Side-chain changes in a minibinder against SarZ

A tryptophan, set in a helix among leucines and isoleucines, marked the binding site on the target, the HTH-type transcriptional regulator SarZ from Bacillota. The binder was a 76-residue miniprotein that met this surface mainly with its second and third helices and the loop between them. All structures and effects on binding were computed, not measured.

Target sequence: MMEEKFSILINLLWERCIKNLNNILTEDEANKFSNNDYYYLLVIQSLQKPNLSLIAEKLSLTKPAVSVIVRKLMNMNLITKVQSVEDKRVFIVELTEKGSNILSGDRSIYKWVTDNMADIVDKEEDLKIIEKIIFGLVERLEGMNE

Starting binder sequence: SLDKKHKKFKKELKKELKEYGVPEDAQETFLKMADKSFKRFKKKVKKSPEFQFNKFKQLLMFFAAIFAAIVKKKKK

A model of the two together, with the target as the first chain:
């Protein structure tokens, strides 16, 4: 019983992650978007408007390799590249709203889980707490069914 | 293959649960839930299976941490 409900819960959450991504990316973009691309967005976000040299240093890649990555992400409208006012040979990279939404979409699912756990869990037995969490989240996700 | 990736990931899950102090029988309980979840995932995954499996793994690890925290609360 708990194993089946947990299996349903995990797959409902996983499907929600994919649905959020597909609402942001076209089908062609989603087929080309890799785990490395996701990681590159995280790095660019954390560095806050980095130039290409800083991205290359952080990723331990060459600048030509970073240029290829940046071009791919720009073609998907996930980042923008802006020429520096101070040095026209320097480019600064930042996430678009589309690129930022990919990252925030995942965070919102994990936040949803933790927020709802506080509403569901009642102090009884530890094993029953696990069951209540899983069962309650399944009900809430199915109630939100599109 | 996804089967090989899941088998390797299960070893990582068991190691993390053990390091977090989860008893062996509870470790096995969580691993059974992970297996059932993977069987359902494998039937549903269609495109970009490596990318989607990484999302699936992240969710499993997240719930492994929750499971471990709940099991530790029993010790009061």

Each variant was compared with the working design, the best binder up to that point, beginning with the starting sequence.

1. The E50D variant was built from the starting design and was predicted to be neither stronger nor weaker as a binder. In helix 3, E50 had only grazed target N35, whereas the shorter aspartate formed a backbone hydrogen bond with it. The bond brought no evident advantage, and E50 was retained.

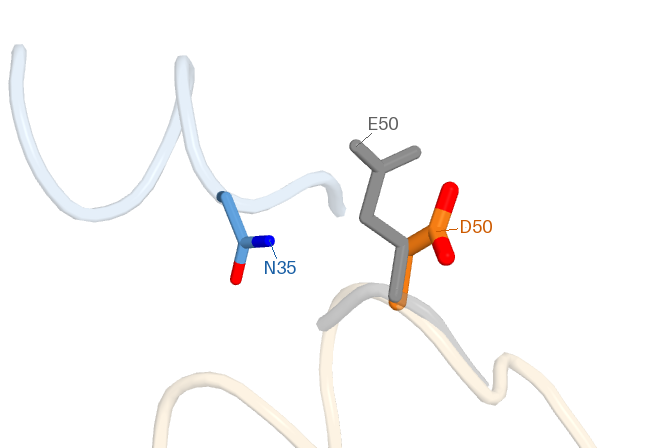
Binder change E50D beside target N35, with the old side chain in gray, the new one in orange and the target residue in blue. The close-ups each come from a single predicted structure, whose polar contacts are dashed; the text counts only contacts that most of the models share.

2. All told, the F30Y variant was predicted to bind more weakly. Either ring in helix 2 rested against target F6, but binder K36 lost its contacts with target E3, E4 and S7, while binder S37 gained a hydrogen bond to the S7 backbone. Accommodating the added hydroxyl may have shifted the helix. F30 was retained.

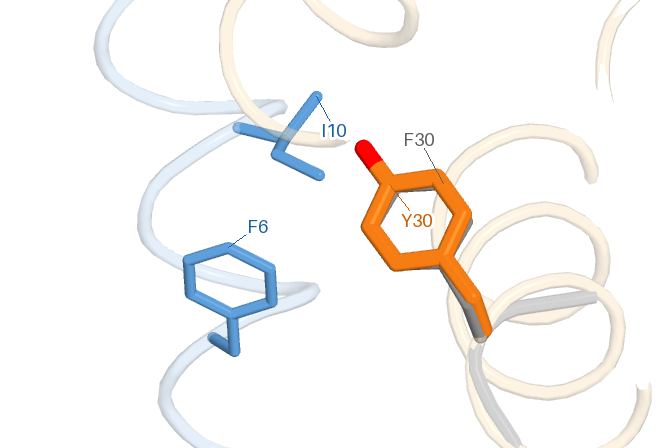
F30Y near target F6 and I10, with the old binder laid onto the new pose.

3. Within the binder, the K36A and S48N changes increased predicted affinity. In helix 2, alanine gave up the lysine's packing against target E3, E4 and S7 but kept the backbone hydrogen bond to S7. Loop residue 48 only brushed target A30 and N31, before and after. These contacts did not explain the gain, and neither change was tested alone. Both entered the working design.

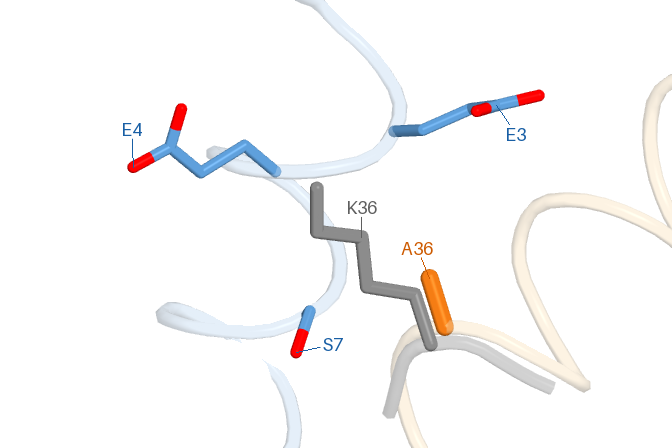
K36A beside target E3, E4 and S7.

4. With Q52Y and I70Y, both in helix 3, predicted binding went down sharply. Y52 kept the glutamine's contacts with target W14 and I18 and also reached L21. Y70 still lay against target D126, I129 and I130, adding hydrogen bonds to the backbone of D126 and L127. Binder L60, however, lost target I10. The larger rings may have disturbed the seating of the helix, though their effects could not be separated. Neither was kept.

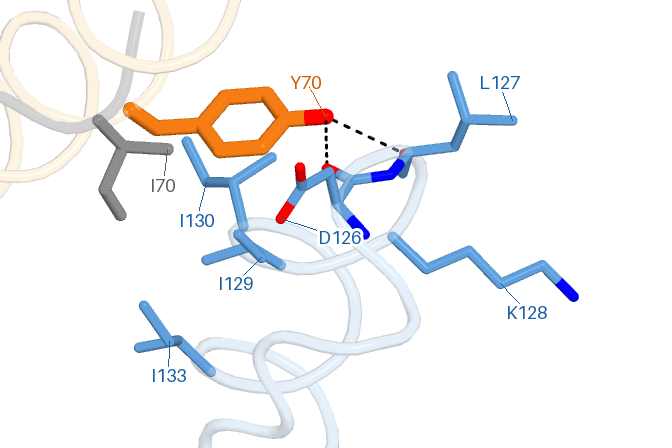
I70Y among target D126, L127, I129, I130 and I133.

5. Modelled binding after I70T deteriorated. Isoleucine had packed against target D126, I129 and I130, whereas the smaller, more polar threonine held no lasting contact. This end of helix 3 probably needed enough nonpolar surface to reach the target isoleucines, and I70 stayed.

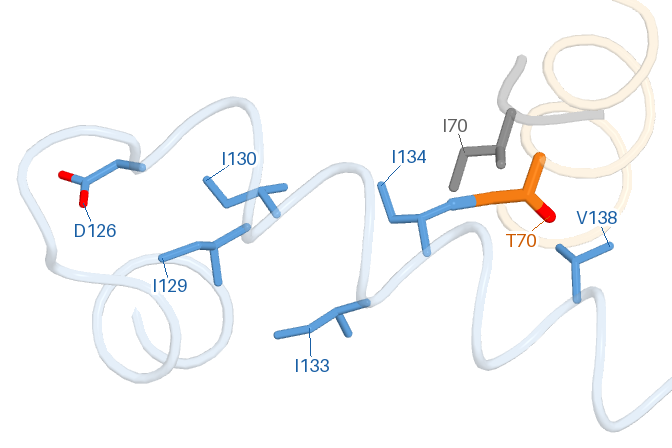
I70T near target D126, I129, I130 and I133.

6. The E50D variant was built again, now from the working design carrying A36 and N48, and was computed to bind about as strongly as that design. Here glutamate made the backbone hydrogen bond to target N35 and aspartate only skimmed it, reversing the earlier pattern. The bond thus seemed to matter little, and E50 remained.

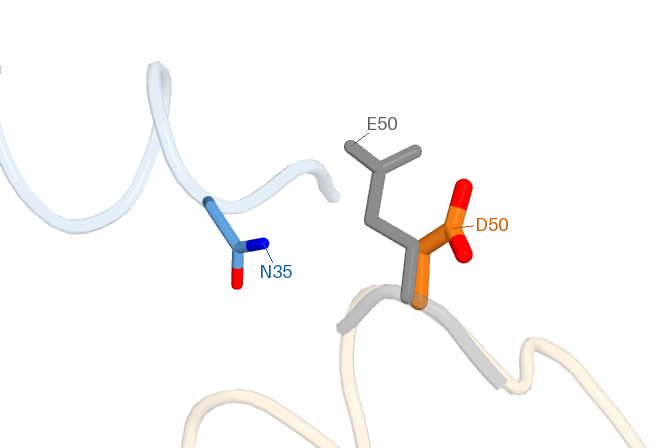
E50D beside target N35.

7. Overall, the F62L variant bound more weakly in the prediction. The helix 3 phenylalanine had covered target Y110, V113 and T114, and leucine no longer reached T114. A new hydrogen bond from binder Q58 to target Y110 apparently did not make up for the loss of the broad ring. F62 was retained.

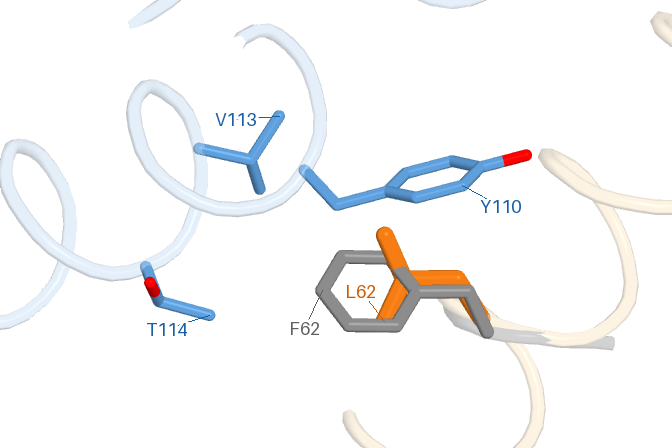
F62L beside target Y110, V113 and T114.

8. The L60K and K74I changes in helix 3 greatly decreased predicted affinity. L60 had rested on target F6 and I10, and K74 on target D126, but the variant could not be placed reliably on the target. Putting a charge against the nonpolar F6 and I10 was a plausible cause, although K74I could have contributed. Both changes were discarded.

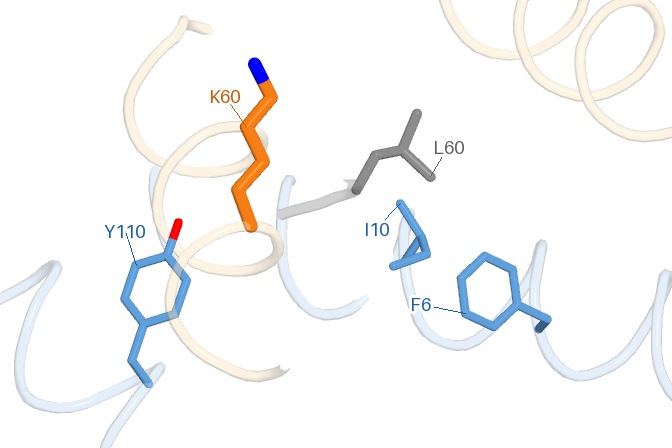
L60K near target F6, I10 and Y110, with the variant laid onto the earlier design's pose.

9. With F62V, computed binding fell steeply. Valine kept target Y110 but exchanged V113 and T114 for I134. Contacts also shifted along helix 3: binder Q58, A65 and K73 gained partners, while F67, I70 and K74 lost some. Together with F62L, this suggested that the penalty grew as residue 62 shrank, perhaps compounded by valine's low helix propensity. F62 again stayed.

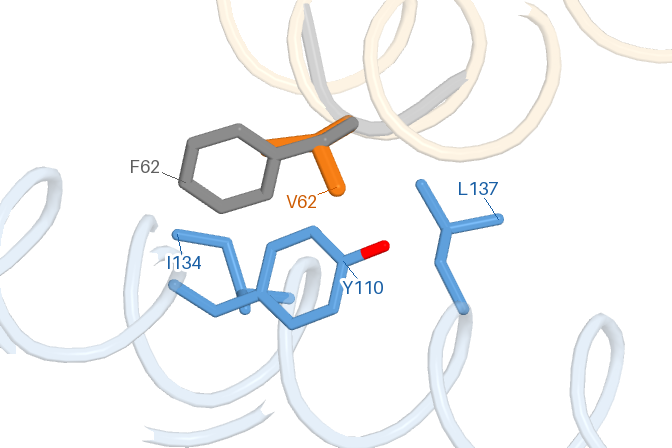
F62V near target Y110, I134 and L137, with the old binder laid onto the new pose.

10. Predicted binding after F51Y improved. Near the start of helix 3, phenylalanine had lain against target L21, F33, S34 and N35. Tyrosine kept these neighbours and added I18 and Y38. This partly polar pocket probably suited a ring bearing a hydroxyl, although no hydrogen bond from it was seen. Y51 joined the working design.

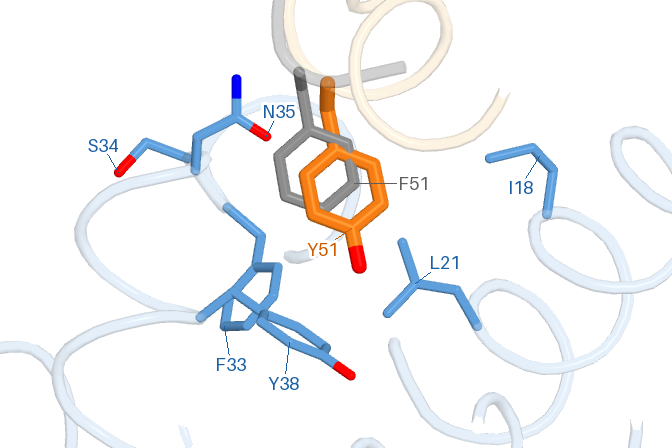
F51Y among target I18, L21, F33, S34, N35 and Y38.

11. The variant with S37A and K55I was built from the new working design and was predicted to be much the weaker binder. In helix 2, A37 kept the serine's contacts with target I10 and N11 and added F6 and S7. In helix 3, K55 had lain against target Y38 and formed a salt bridge with D106, whereas isoleucine met W14 and C17 instead. The lost charge pair was a likely cause, but it was not tested in isolation. Neither change was kept.

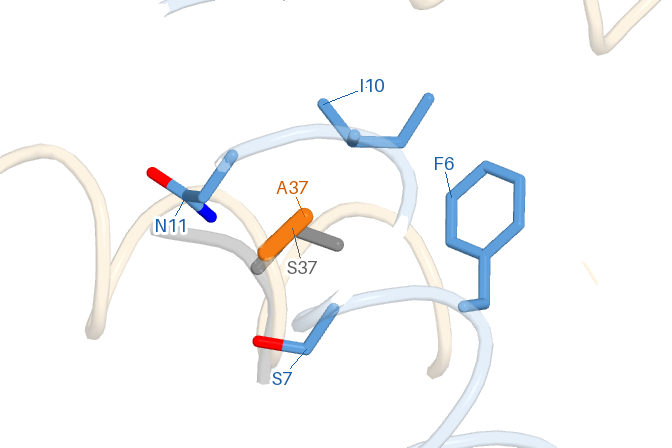
S37A beside target F6, S7, I10 and N11.

12. All told, the variant with R40Y and F63Y was modelled to bind far more weakly. In helix 2, Y40 traded the arginine's hydrogen bond to target S7 for one to E15 and lost I8. In helix 3, Y63 stayed among target F6, L9, I10 and L13 but lost V113. Burying a hydroxyl in so nonpolar a pocket may have been costly, though either change could have been responsible. Both were dropped.

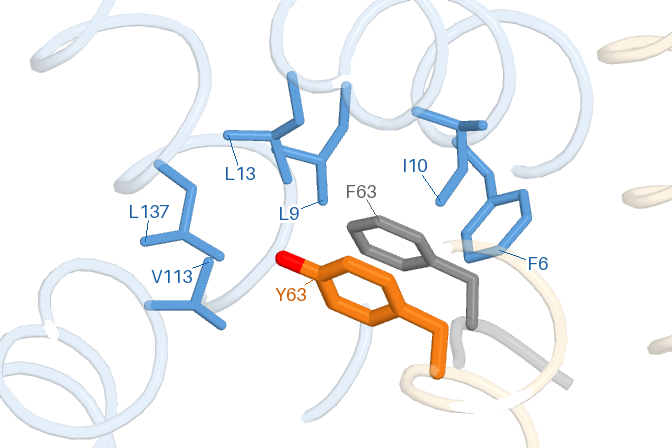
F63Y among target F6, L9, I10, L13 and V113.

13. Within helix 3, the M61E and F62L changes decreased predicted affinity. M61 had made only glancing contact with target L137, and glutamate found no steady partner. Leucine kept target Y110 and V113 but lost I134, which F62 reached in this working design. F62L alone had already been unfavorable and might account for the result, leaving the effect of M61E uncertain. Neither was adopted.

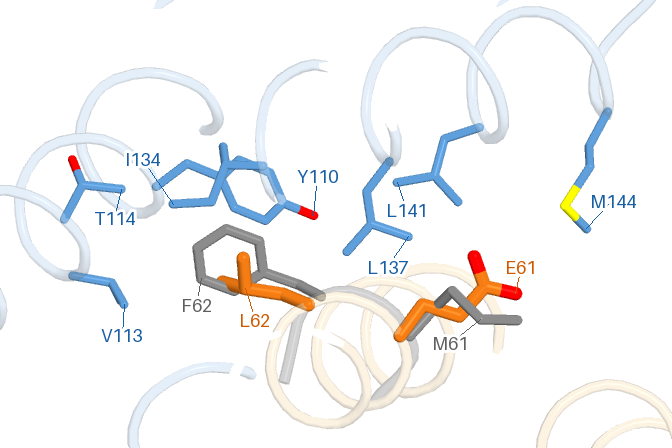
F62L and M61E near target Y110, V113, T114, I134 and L137.

14. With S37L and Q58I, expected binding dropped sharply. S37 in helix 2 had sat against target I10 with a backbone hydrogen bond to N11, while Q58 in helix 3 had scarcely reached target Y110 and L141. No dependable arrangement of the new complex emerged. Leucine may have been too bulky where the two chains approached closely, but Q58I could not be excluded as a cause. The working design was unchanged.

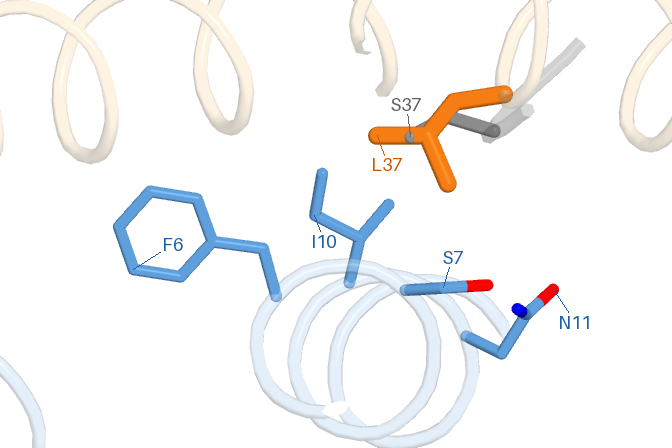
S37L near target F6, S7, I10 and N11.

15. Computed binding after E16R and K32R remained comparable. Reversing the charge at position 16 in helix 1 removed a salt bridge with target R140, and either residue at position 32 in helix 2 only grazed target E3. The bridge probably contributed little, as is common for charge pairs at the edge of an interface. Neither change was carried forward.

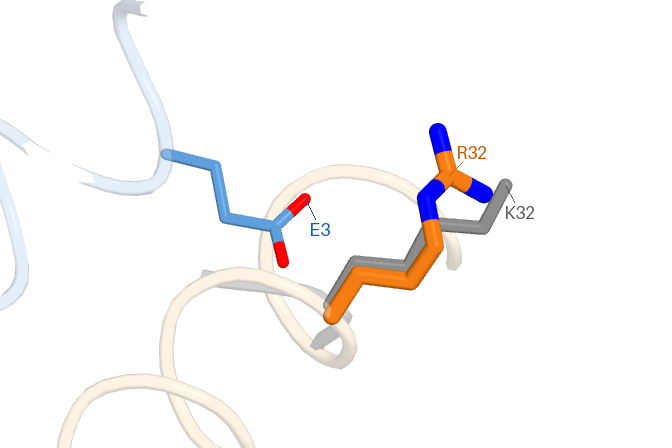
K32R beside target E3.

16. The K47Y variant was built from the working design and was predicted to be neither stronger nor weaker. In the binder's loop, lysine had formed a salt bridge with target E27 and touched N31. Tyrosine lost the bridge but hydrogen-bonded to target N22 and lay against A30 and N31. The exchange appeared roughly even, and K47 stayed.

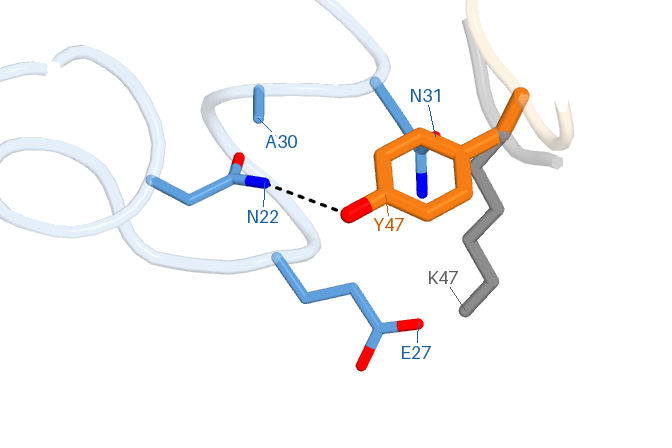
K47Y among target N22, E27, A30 and N31.

17. On balance, the R40H variant was predicted to bind about as before. Histidine preserved the hydrogen bond from helix 2 to target S7 but gave up the arginine's packing against I8 and N11, which suggested that this packing was dispensable. R40 was retained.

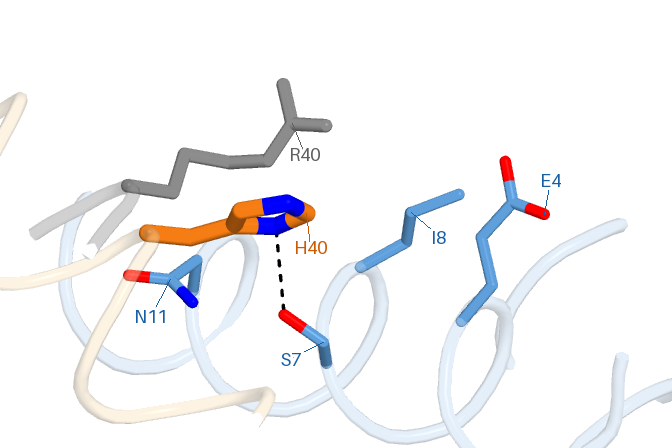
R40H near target E4, S7, I8 and N11.

18. Within helix 2, the F41T change increased predicted affinity. Threonine still touched target W14 but lacked the earlier backbone hydrogen bond to N11. Binder K44 now packed against and hydrogen-bonded to target N11, and binder R40 settled against target S7, while binder A36 and S37 lost their backbone hydrogen bonds to the target. Removing the bulky ring may have let the neighbouring long side chains fit better. T41 entered the working design.

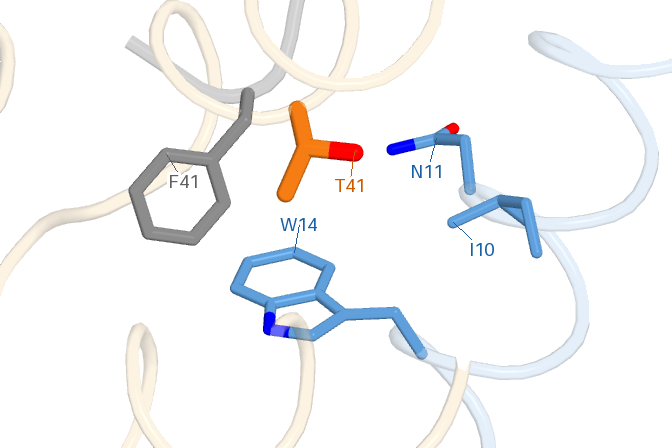
F41T beside target I10, N11 and W14.

19. With F56Q, modelled binding went down by a large margin. The helix 3 phenylalanine had pressed against target I10, whereas glutamine only brushed I10 and W14. Binder K55 also lost target Y38, and binder L59 lost its backbone hydrogen bond to target Y110. The ring may have both covered nonpolar surface and braced the helix. F56 was retained.

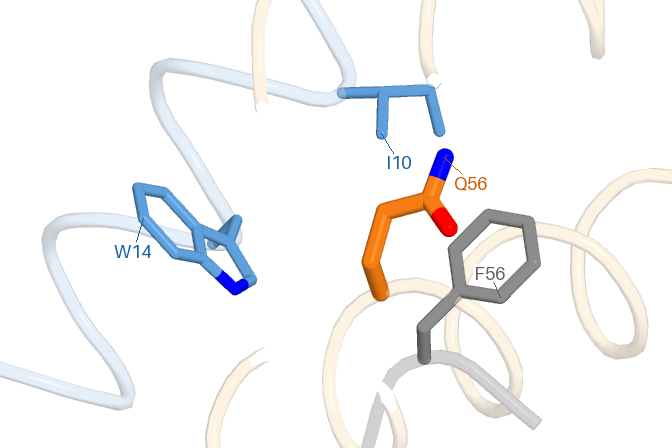
F56Q beside target I10 and W14.

The best design overall was variant 18, which carried K36A, F41T, S48N and F51Y. It was predicted to bind far better than the starting design, and its interface was modelled with confidence.

Final binder sequence: SLDKKHKKFKKELKKELKEYGVPEDAQETFLKMADASFKRTKKKVKKNPEYQFNKFKQLLMFFAAIFAAIVKKKKK

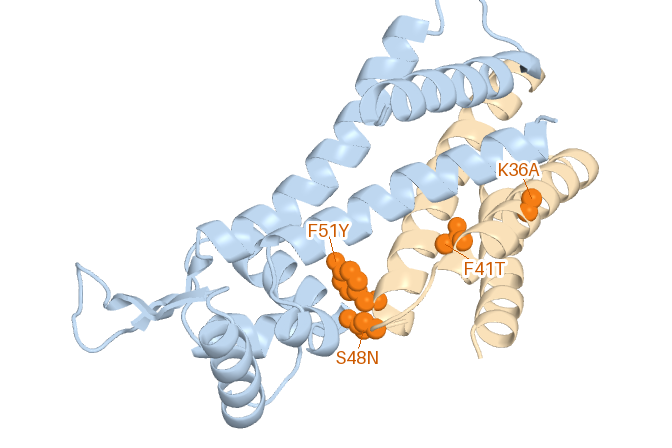
The whole final complex, with the target in pale blue, the binder in pale orange and the side chains that differ from the start as orange spheres.

For this target, the predictions favored a largely nonpolar face on binder helix 3. Single changes supported phenylalanine at 56 against target I10, phenylalanine at 62 across target Y110, V113 and T114, and isoleucine at 70 against target I130. Binder L59, L60 and F63 covered the hydrophobic stretch from target F6 to W14, although L59 was never varied and the other two were changed only in pairs. Near the start of that helix, tyrosine was preferred at 51, beside target I18, L21, F33 and Y38. Paired changes gave more tentative support for glutamine at 52, against target W14, and for lysine at 55, opposite target D106.

On binder helix 2, the predictions favored phenylalanine over tyrosine at 30, against target F6, and compact threonine over phenylalanine at 41, against target W14. Alanine at 36 and asparagine at loop position 48 were favored as a pair, while binder positions 16, 32, 40, 47 and 50 each tolerated a substitution. The predictions argued against shrinking binder residue 62 or placing polar side chains at 56 or 70 and, less certainly, against bulk at 37, a charge at 60 or a hydroxyl at 63.